# Side-chain changes in a minibinder against a PadR domain

A surface that mixes greasy and charged groups poses a chemical problem: a partner must cover the first without stripping water from the second and leaving them unpaired. The target here, the N-terminal domain of a PadR-type transcription regulator from Thermocladium, has such a surface. Its Val50, Tyr53, Met54 and Tyr57 lie along a helix that also bears Lys58 and Arg61, with Lys74 on a nearby strand.

Target sequence: MESRAFKRFIDKLTKENLWIYIIRTLMEGNKTGYEIVKSIKALGISTSTVNVYMVLYKMEREGLIKSIARNNSKYYENTQMGLTAFNAALTFLGSLANKLGCDFRCGS

Starting binder, 80 residues: SEEDEREFNKFSMEEAGEILIWAIRDAPEKGIQQAIELLDRKVSATEPRYADYVRRLLAAKSRAELMRIAKEMKAAAANN

Both the structures and the effect of each change are computed predictions, with no laboratory measurement behind them. Every change is made in the binder, and each mutant is compared with the template, the best design up to that point.

## The first helix and the polar contacts of the second

Methionine in place of Glu3, together with glutamine in place of Phe8, is predicted to weaken binding greatly. Both sit in the binder's first helix, where Glu3 has no lasting contact and Phe8 rests against the target's Met54. The mutant cannot be placed reliably on the target. Exchanging a nonpolar ring for an amide is a plausible cause, though the two changes are not separated.

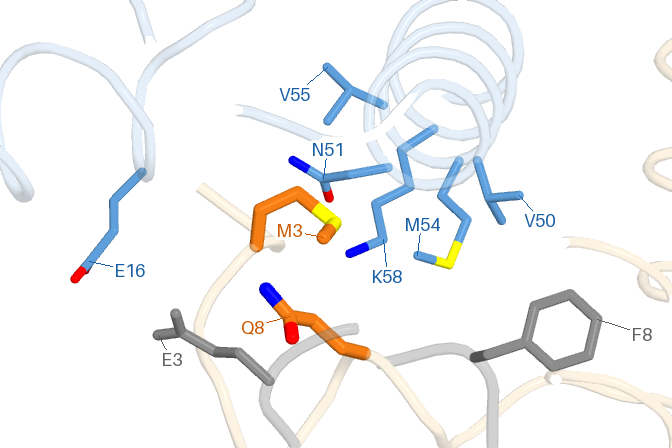
Glutamine in place of Phe8 and methionine in place of Glu3, overlaid on the template's pose near target Glu16 and Met54, with old side chains gray, new ones orange and target residues blue. Only one of the repeated predictions is pictured each time, with dashes for its possible hydrogen bonds; the text follows the consensus of the predictions, so the two can differ.

With lysine in place of Glu3 and glutamine in place of Glu15, the modelled interface deteriorates sharply. Lys3 only grazes the target's Glu16. Glu15, in the second helix, hydrogen-bonds to the target's Tyr57 and forms a salt bridge with Arg61; glutamine still lies against the tyrosine but makes neither polar interaction. Those losses may matter, although Lys3 could share the responsibility.

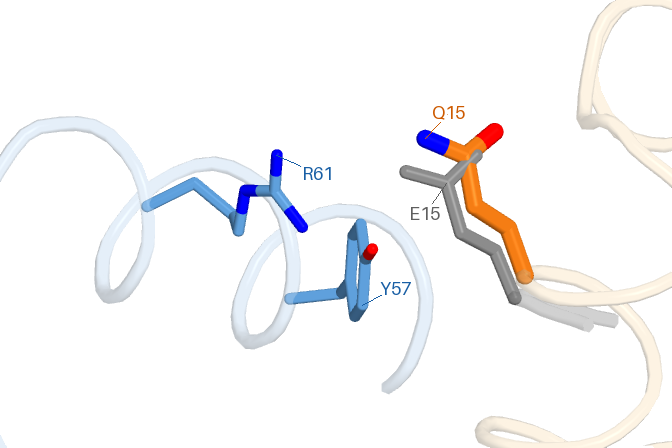
Glutamine in place of Glu15, with target Tyr57 and Arg61.

Glutamine in place of Glu18, also in the second helix, scores below the template. The glutamate forms a salt bridge with the target's Lys74, whereas the neutral amide finds no stable partner. It appears to give up the charge pair without offering anything in return.

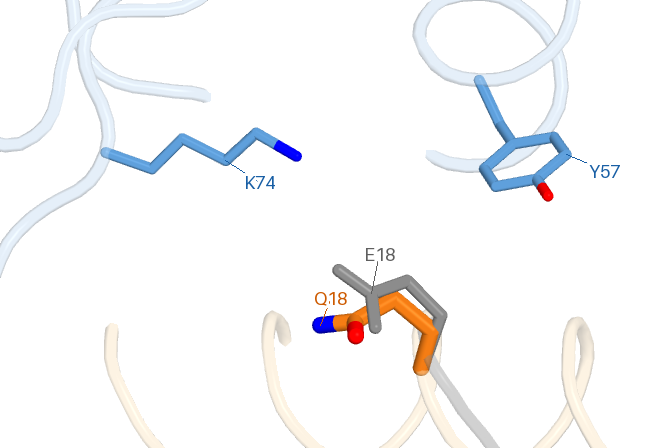
Glutamine in place of Glu18, with target Tyr57 and Lys74.

## The connecting loop and the face of the second helix

Leucine in place of Phe11, in the loop between the first two helices, is predicted to weaken binding. The phenyl ring spans the target's Met54, Tyr57 and Lys58, while leucine reaches only Met54. The binder's Glu7 also loses its salt bridge to Lys58. Despite some new packing elsewhere, a smaller aliphatic group seems unable to stand in for the broad ring.

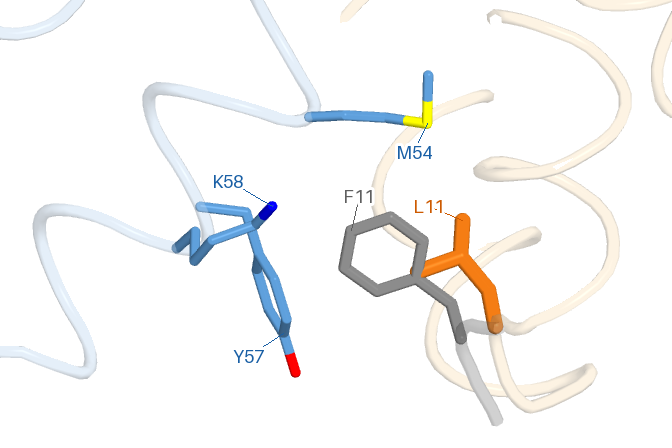
Leucine in place of Phe11, with target Met54, Tyr57 and Lys58.

A mutant with tryptophan in place of Ile19 scores far below the template. The isoleucine extends from the second helix onto the target's Met54, and with tryptophan no dependable binding arrangement emerges. The indole is probably too bulky for this space.

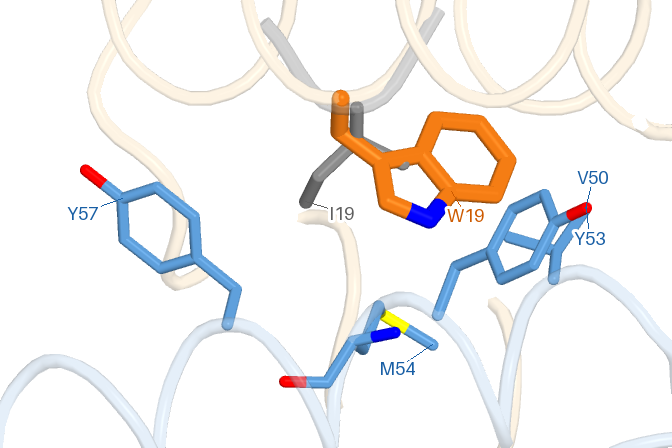
Tryptophan in place of Ile19, overlaid on the template's pose near target Tyr53, Met54 and Tyr57.

Tyrosine in place of Arg25, late in the second helix, is predicted to strengthen binding. Arginine merely brushes the target's Asn72, but tyrosine lies against Lys74. An aromatic ring can cover a lysine's hydrocarbon stem without bringing a second positive charge near it, which may explain the gain. The binder's Ile19 also gains contact with Tyr57, while Ala23 eases away from Tyr53. This mutant becomes the template.

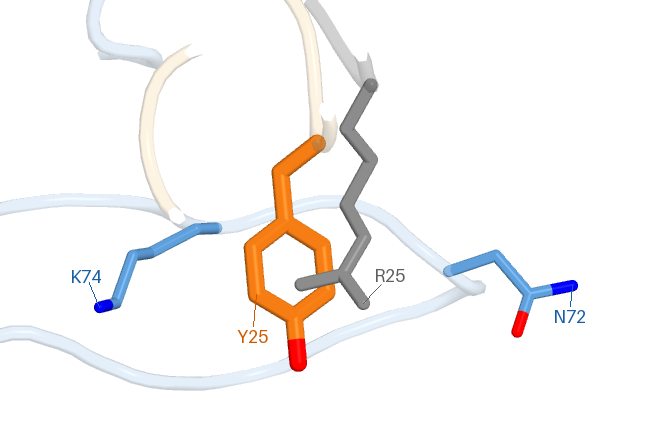
Tyrosine in place of Arg25, with target Asn72 and Lys74.

## Around the target's Val50, Tyr53 and Tyr57

With serine in place of Ala35, in the third helix, the modelled interface deteriorates. Either residue makes only glancing contact with the target's Val50, so the contacts do not explain the result. Serine's lower preference for helices is one possibility.

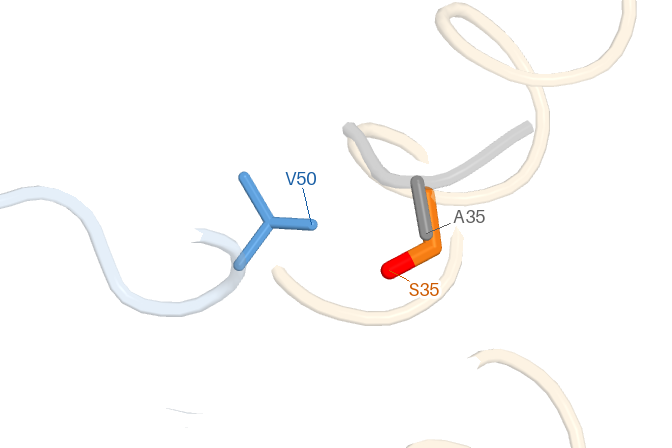
Serine in place of Ala35, with target Val50.

Leucine in place of both Glu18 and Ala23, in the second helix, scores above the template. Glu18 by now rests on the target's Tyr57, and leucine keeps that contact with a wholly nonpolar side chain. Leu23 settles against Tyr53, which alanine hardly reaches. The binder's Asp26 also meets the target's Thr32, and binder Glu3 no longer lies near the like charge of target Glu16. Better coverage of the two tyrosines is a reasonable explanation, but neither leucine can be credited alone. Both are carried forward.

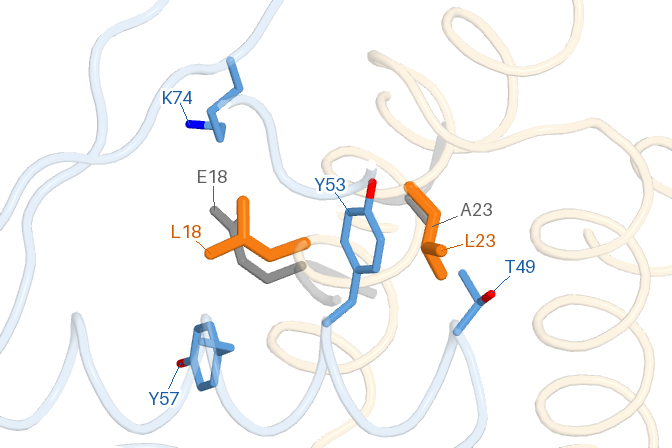
Leucines in place of Glu18 and Ala23, with target Tyr53, Tyr57 and Lys74.

## Contacts from all three helices

Histidine in place of Phe8 is predicted to weaken binding severely. The contact between the first helix and the target's Met54 gives way to a complex with no trustworthy orientation. Histidine is aromatic but smaller and more polar than phenylalanine. Taken with the glutamine mutant, this suggests that the position needs a substantial nonpolar surface.

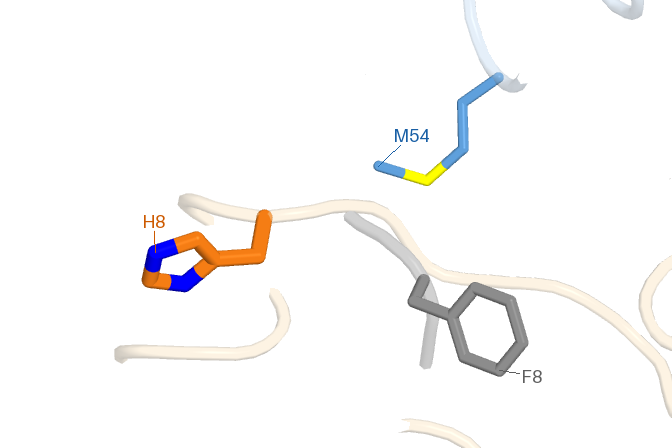
Histidine in place of Phe8, overlaid on the template's pose beside target Met54.

Asparagine in place of Glu15 scores far below the template. Glutamate engages the target's Tyr57 and Arg61, but the mutant's placement is too uncertain to show which interactions survive. The shorter amide may be poorly positioned to hydrogen-bond with the tyrosine, and asparagine is also a weak helix former.

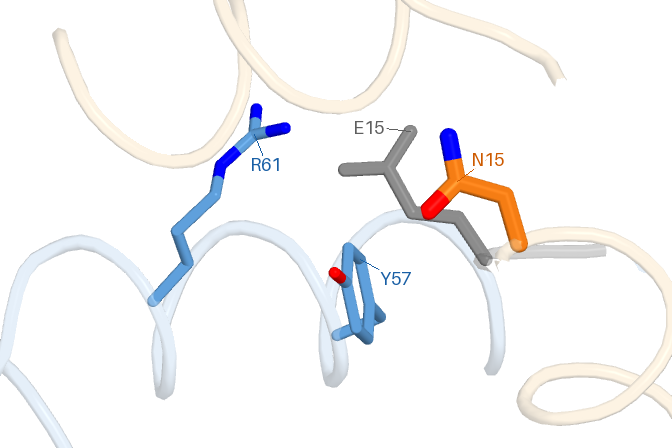
Asparagine in place of Glu15, overlaid on the template's pose beside target Tyr57 and Arg61.

With valine in place of Leu38, in the third helix, predicted binding weakens. Leucine reaches the target's Val50, whereas valine, one carbon shorter, holds no persistent contact. The binder's Trp22 also loses its contacts with Leu56, Tyr57 and Glu60, hinting that the shortening affects how the binder sits as a whole.

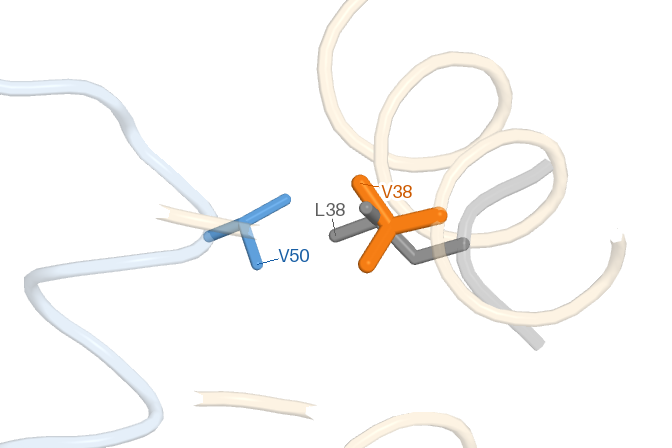
Valine in place of Leu38, with target Val50.

## The end of the second helix and the following loop

Asparagine in place of Trp22, in the second helix, improves the modelled interface. Tryptophan spreads across the target's Tyr53, Leu56, Tyr57, Glu60, Lys74 and Tyr76. Asparagine touches only Tyr53 and Lys74, but it adds a hydrogen bond to the lysine, while the binder's Asp26 loses one to Thr32. A compact polar partner may suit this partly charged spot better than a large ring, so broad contact need not mean a good fit. Asn22 joins the template.

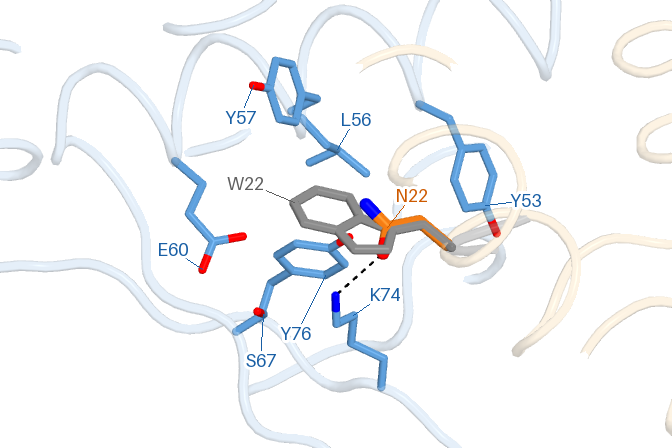
Asparagine in place of Trp22, with target Tyr53, Tyr57, Glu60, Lys74 and Tyr76.

Phenylalanine in place of Ala27, combined with tyrosine in place of Pro28, scores below the template. In this loop, alanine lies against the target's Tyr53 and proline against Tyr34. Tyr28 keeps Tyr34 and adds Val37, Thr49 and Tyr53, and the binder's Gln34 gains a hydrogen bond to the backbone of Val50. However, Phe27 finds no regular partner and the binder's Asp26 leaves Thr32. Two large rings and the loss of a rigid proline may distort the loop, though their effects cannot be told apart.

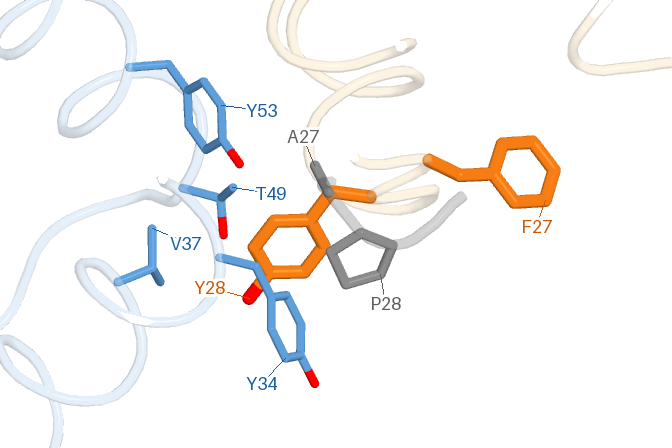
Phenylalanine in place of Ala27 and tyrosine in place of Pro28, with target Tyr34, Val37, Thr49 and Tyr53.

## The flanks of the target helix

Arginine in place of Glu7 and tryptophan in place of Phe8, both in the first helix, leave predicted binding essentially unchanged. Arg7 gives up the salt bridge to the target's Lys58, hydrogen-bonds to Asn51 and stays against Met54. Trp8 keeps Met54 and extends to Val50, consistent with a need for a large nonpolar ring. Gains and losses may cancel, and the template is retained.

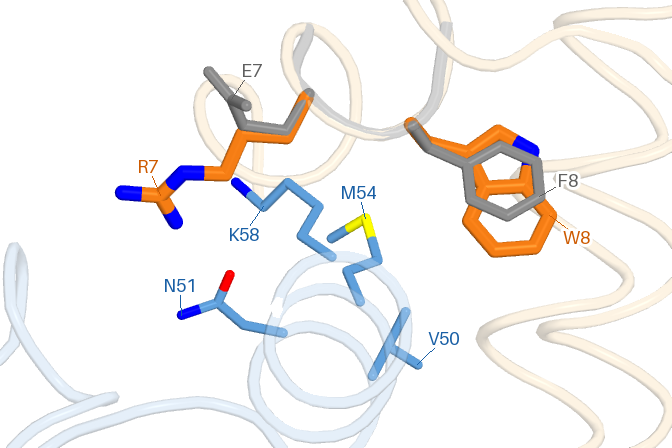
Arginine in place of Glu7 and tryptophan in place of Phe8, with target Val50, Asn51, Met54 and Lys58.

Serine in place of Ala27, with threonine in place of Gln34, scores about level with the template. The small serine preserves the loop's contact with the target's Tyr53. In the third helix, threonine sits against Val50, which glutamine only skims. The added contact brings no evident net benefit, and neither change is kept.

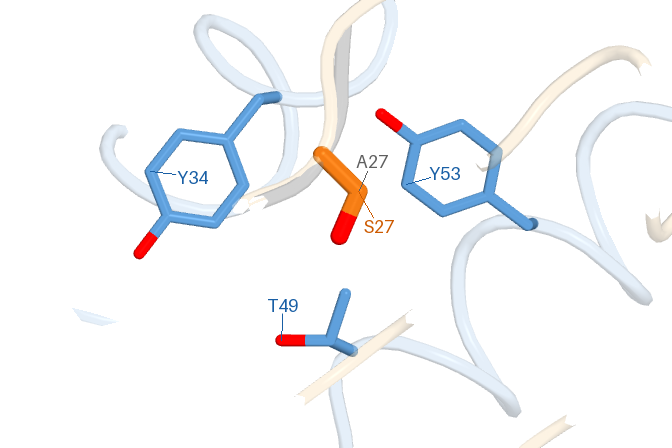
Serine in place of Ala27, with target Tyr34, Thr49 and Tyr53.

With serine in place of Glu15, the modelled interface holds steady. Serine loses the salt bridge to the target's Arg61 but still touches and hydrogen-bonds to Tyr57. The charge therefore appears dispensable in this template. The glutamine and asparagine mutants, made on earlier templates, showed no such hydrogen bond, which points to it as the more important interaction. The template keeps Glu15.

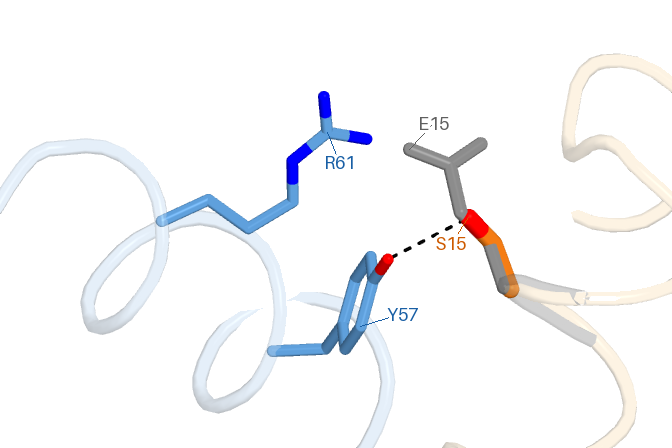
Serine in place of Glu15, with target Tyr57 and Arg61.

## Around the target's Met54

Proline in place of Glu7 is predicted to weaken binding markedly. The salt bridge to the target's Lys58 disappears, and contact with Met54 becomes marginal. The binder's Asp4 also loses its hydrogen bond to Ser48, and Leu38 leaves Val50. Proline lacks the backbone hydrogen that a helix needs, so disruption of the first helix probably accounts for these wider losses.

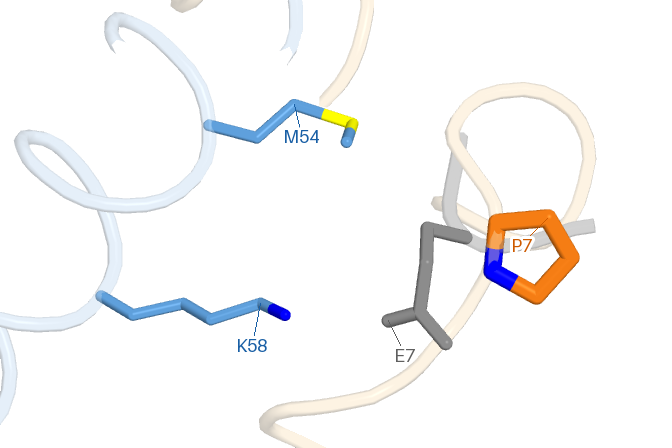
Proline in place of Glu7, with target Met54 and Lys58.

Aspartate in place of Glu7 scores on a par with the template and is not adopted. The shorter acid still lies against the target's Met54 but forms no salt bridge to Lys58. This supports the view that proline's penalty comes from the backbone rather than the missing charge pair.

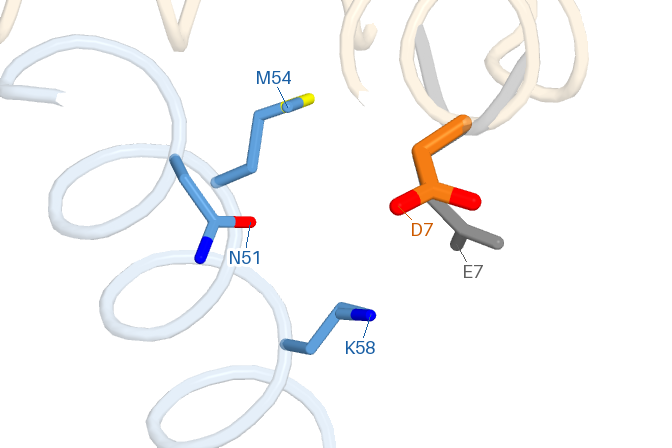
Aspartate in place of Glu7, with target Asn51, Met54 and Lys58.

With methionine in place of Ile19, the modelled interface deteriorates. Isoleucine covers the target's Met54 and Tyr57, while methionine keeps Met54 and trades Tyr57 for Tyr53. Together with the tryptophan mutant, this suggests that a compact, branched shape matters here in addition to hydrophobicity.

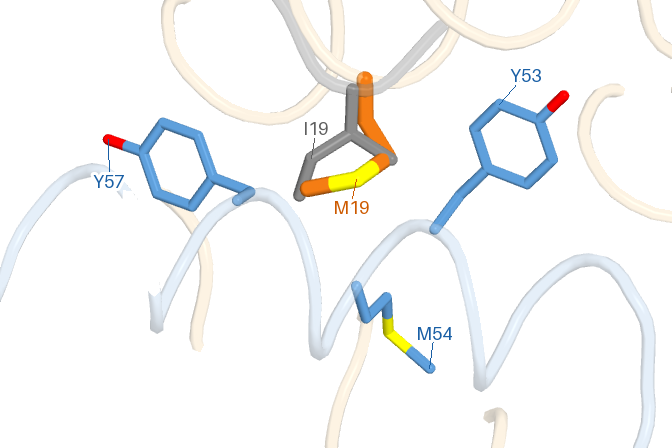
Methionine in place of Ile19, with target Tyr53, Met54 and Tyr57.

## The resulting interface

The best design has leucine in place of Glu18 and Ala23, asparagine in place of Trp22 and tyrosine in place of Arg25. It scores far above the starting binder, and its interface is predicted with confidence.

Final sequence: SEEDEREFNKFSMEEAGLILINLIYDAPEKGIQQAIELLDRKVSATEPRYADYVRRLLAAKSRAELMRIAKEMKAAAANN

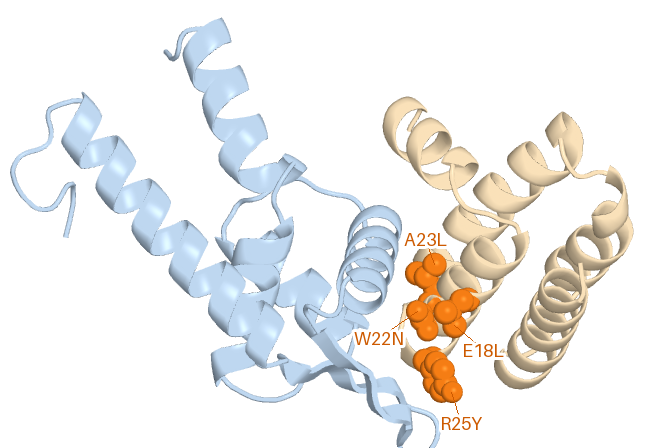
The whole final complex, with the target pale blue, the binder pale orange and the side chains that differ from the start as orange spheres.

The predictions favor close nonpolar coverage of the target's Met54 and Tyr57, using a large hydrophobic ring at binder position 8, phenylalanine at 11 and isoleucine at 19. They also favor the leucine pair at 18 and 23, against Tyr57 and Tyr53, and leucine's reach at 38 toward Val50. The target's Lys74 is best met by tyrosine at 25 and a small hydrogen-bonding amide at 22. Position 15 appears to need a hydrogen bond to Tyr57, from glutamate or serine, whereas the salt bridges to Lys58 and Arg61 each seem optional.

The same predictions argue against proline at binder position 7, polar replacements at 8, amides at 15, glutamine at 18, bulkier or more flexible side chains at 19, serine at 35, shortened side chains at 11 and 38, and a pair of large rings at 27 and 28.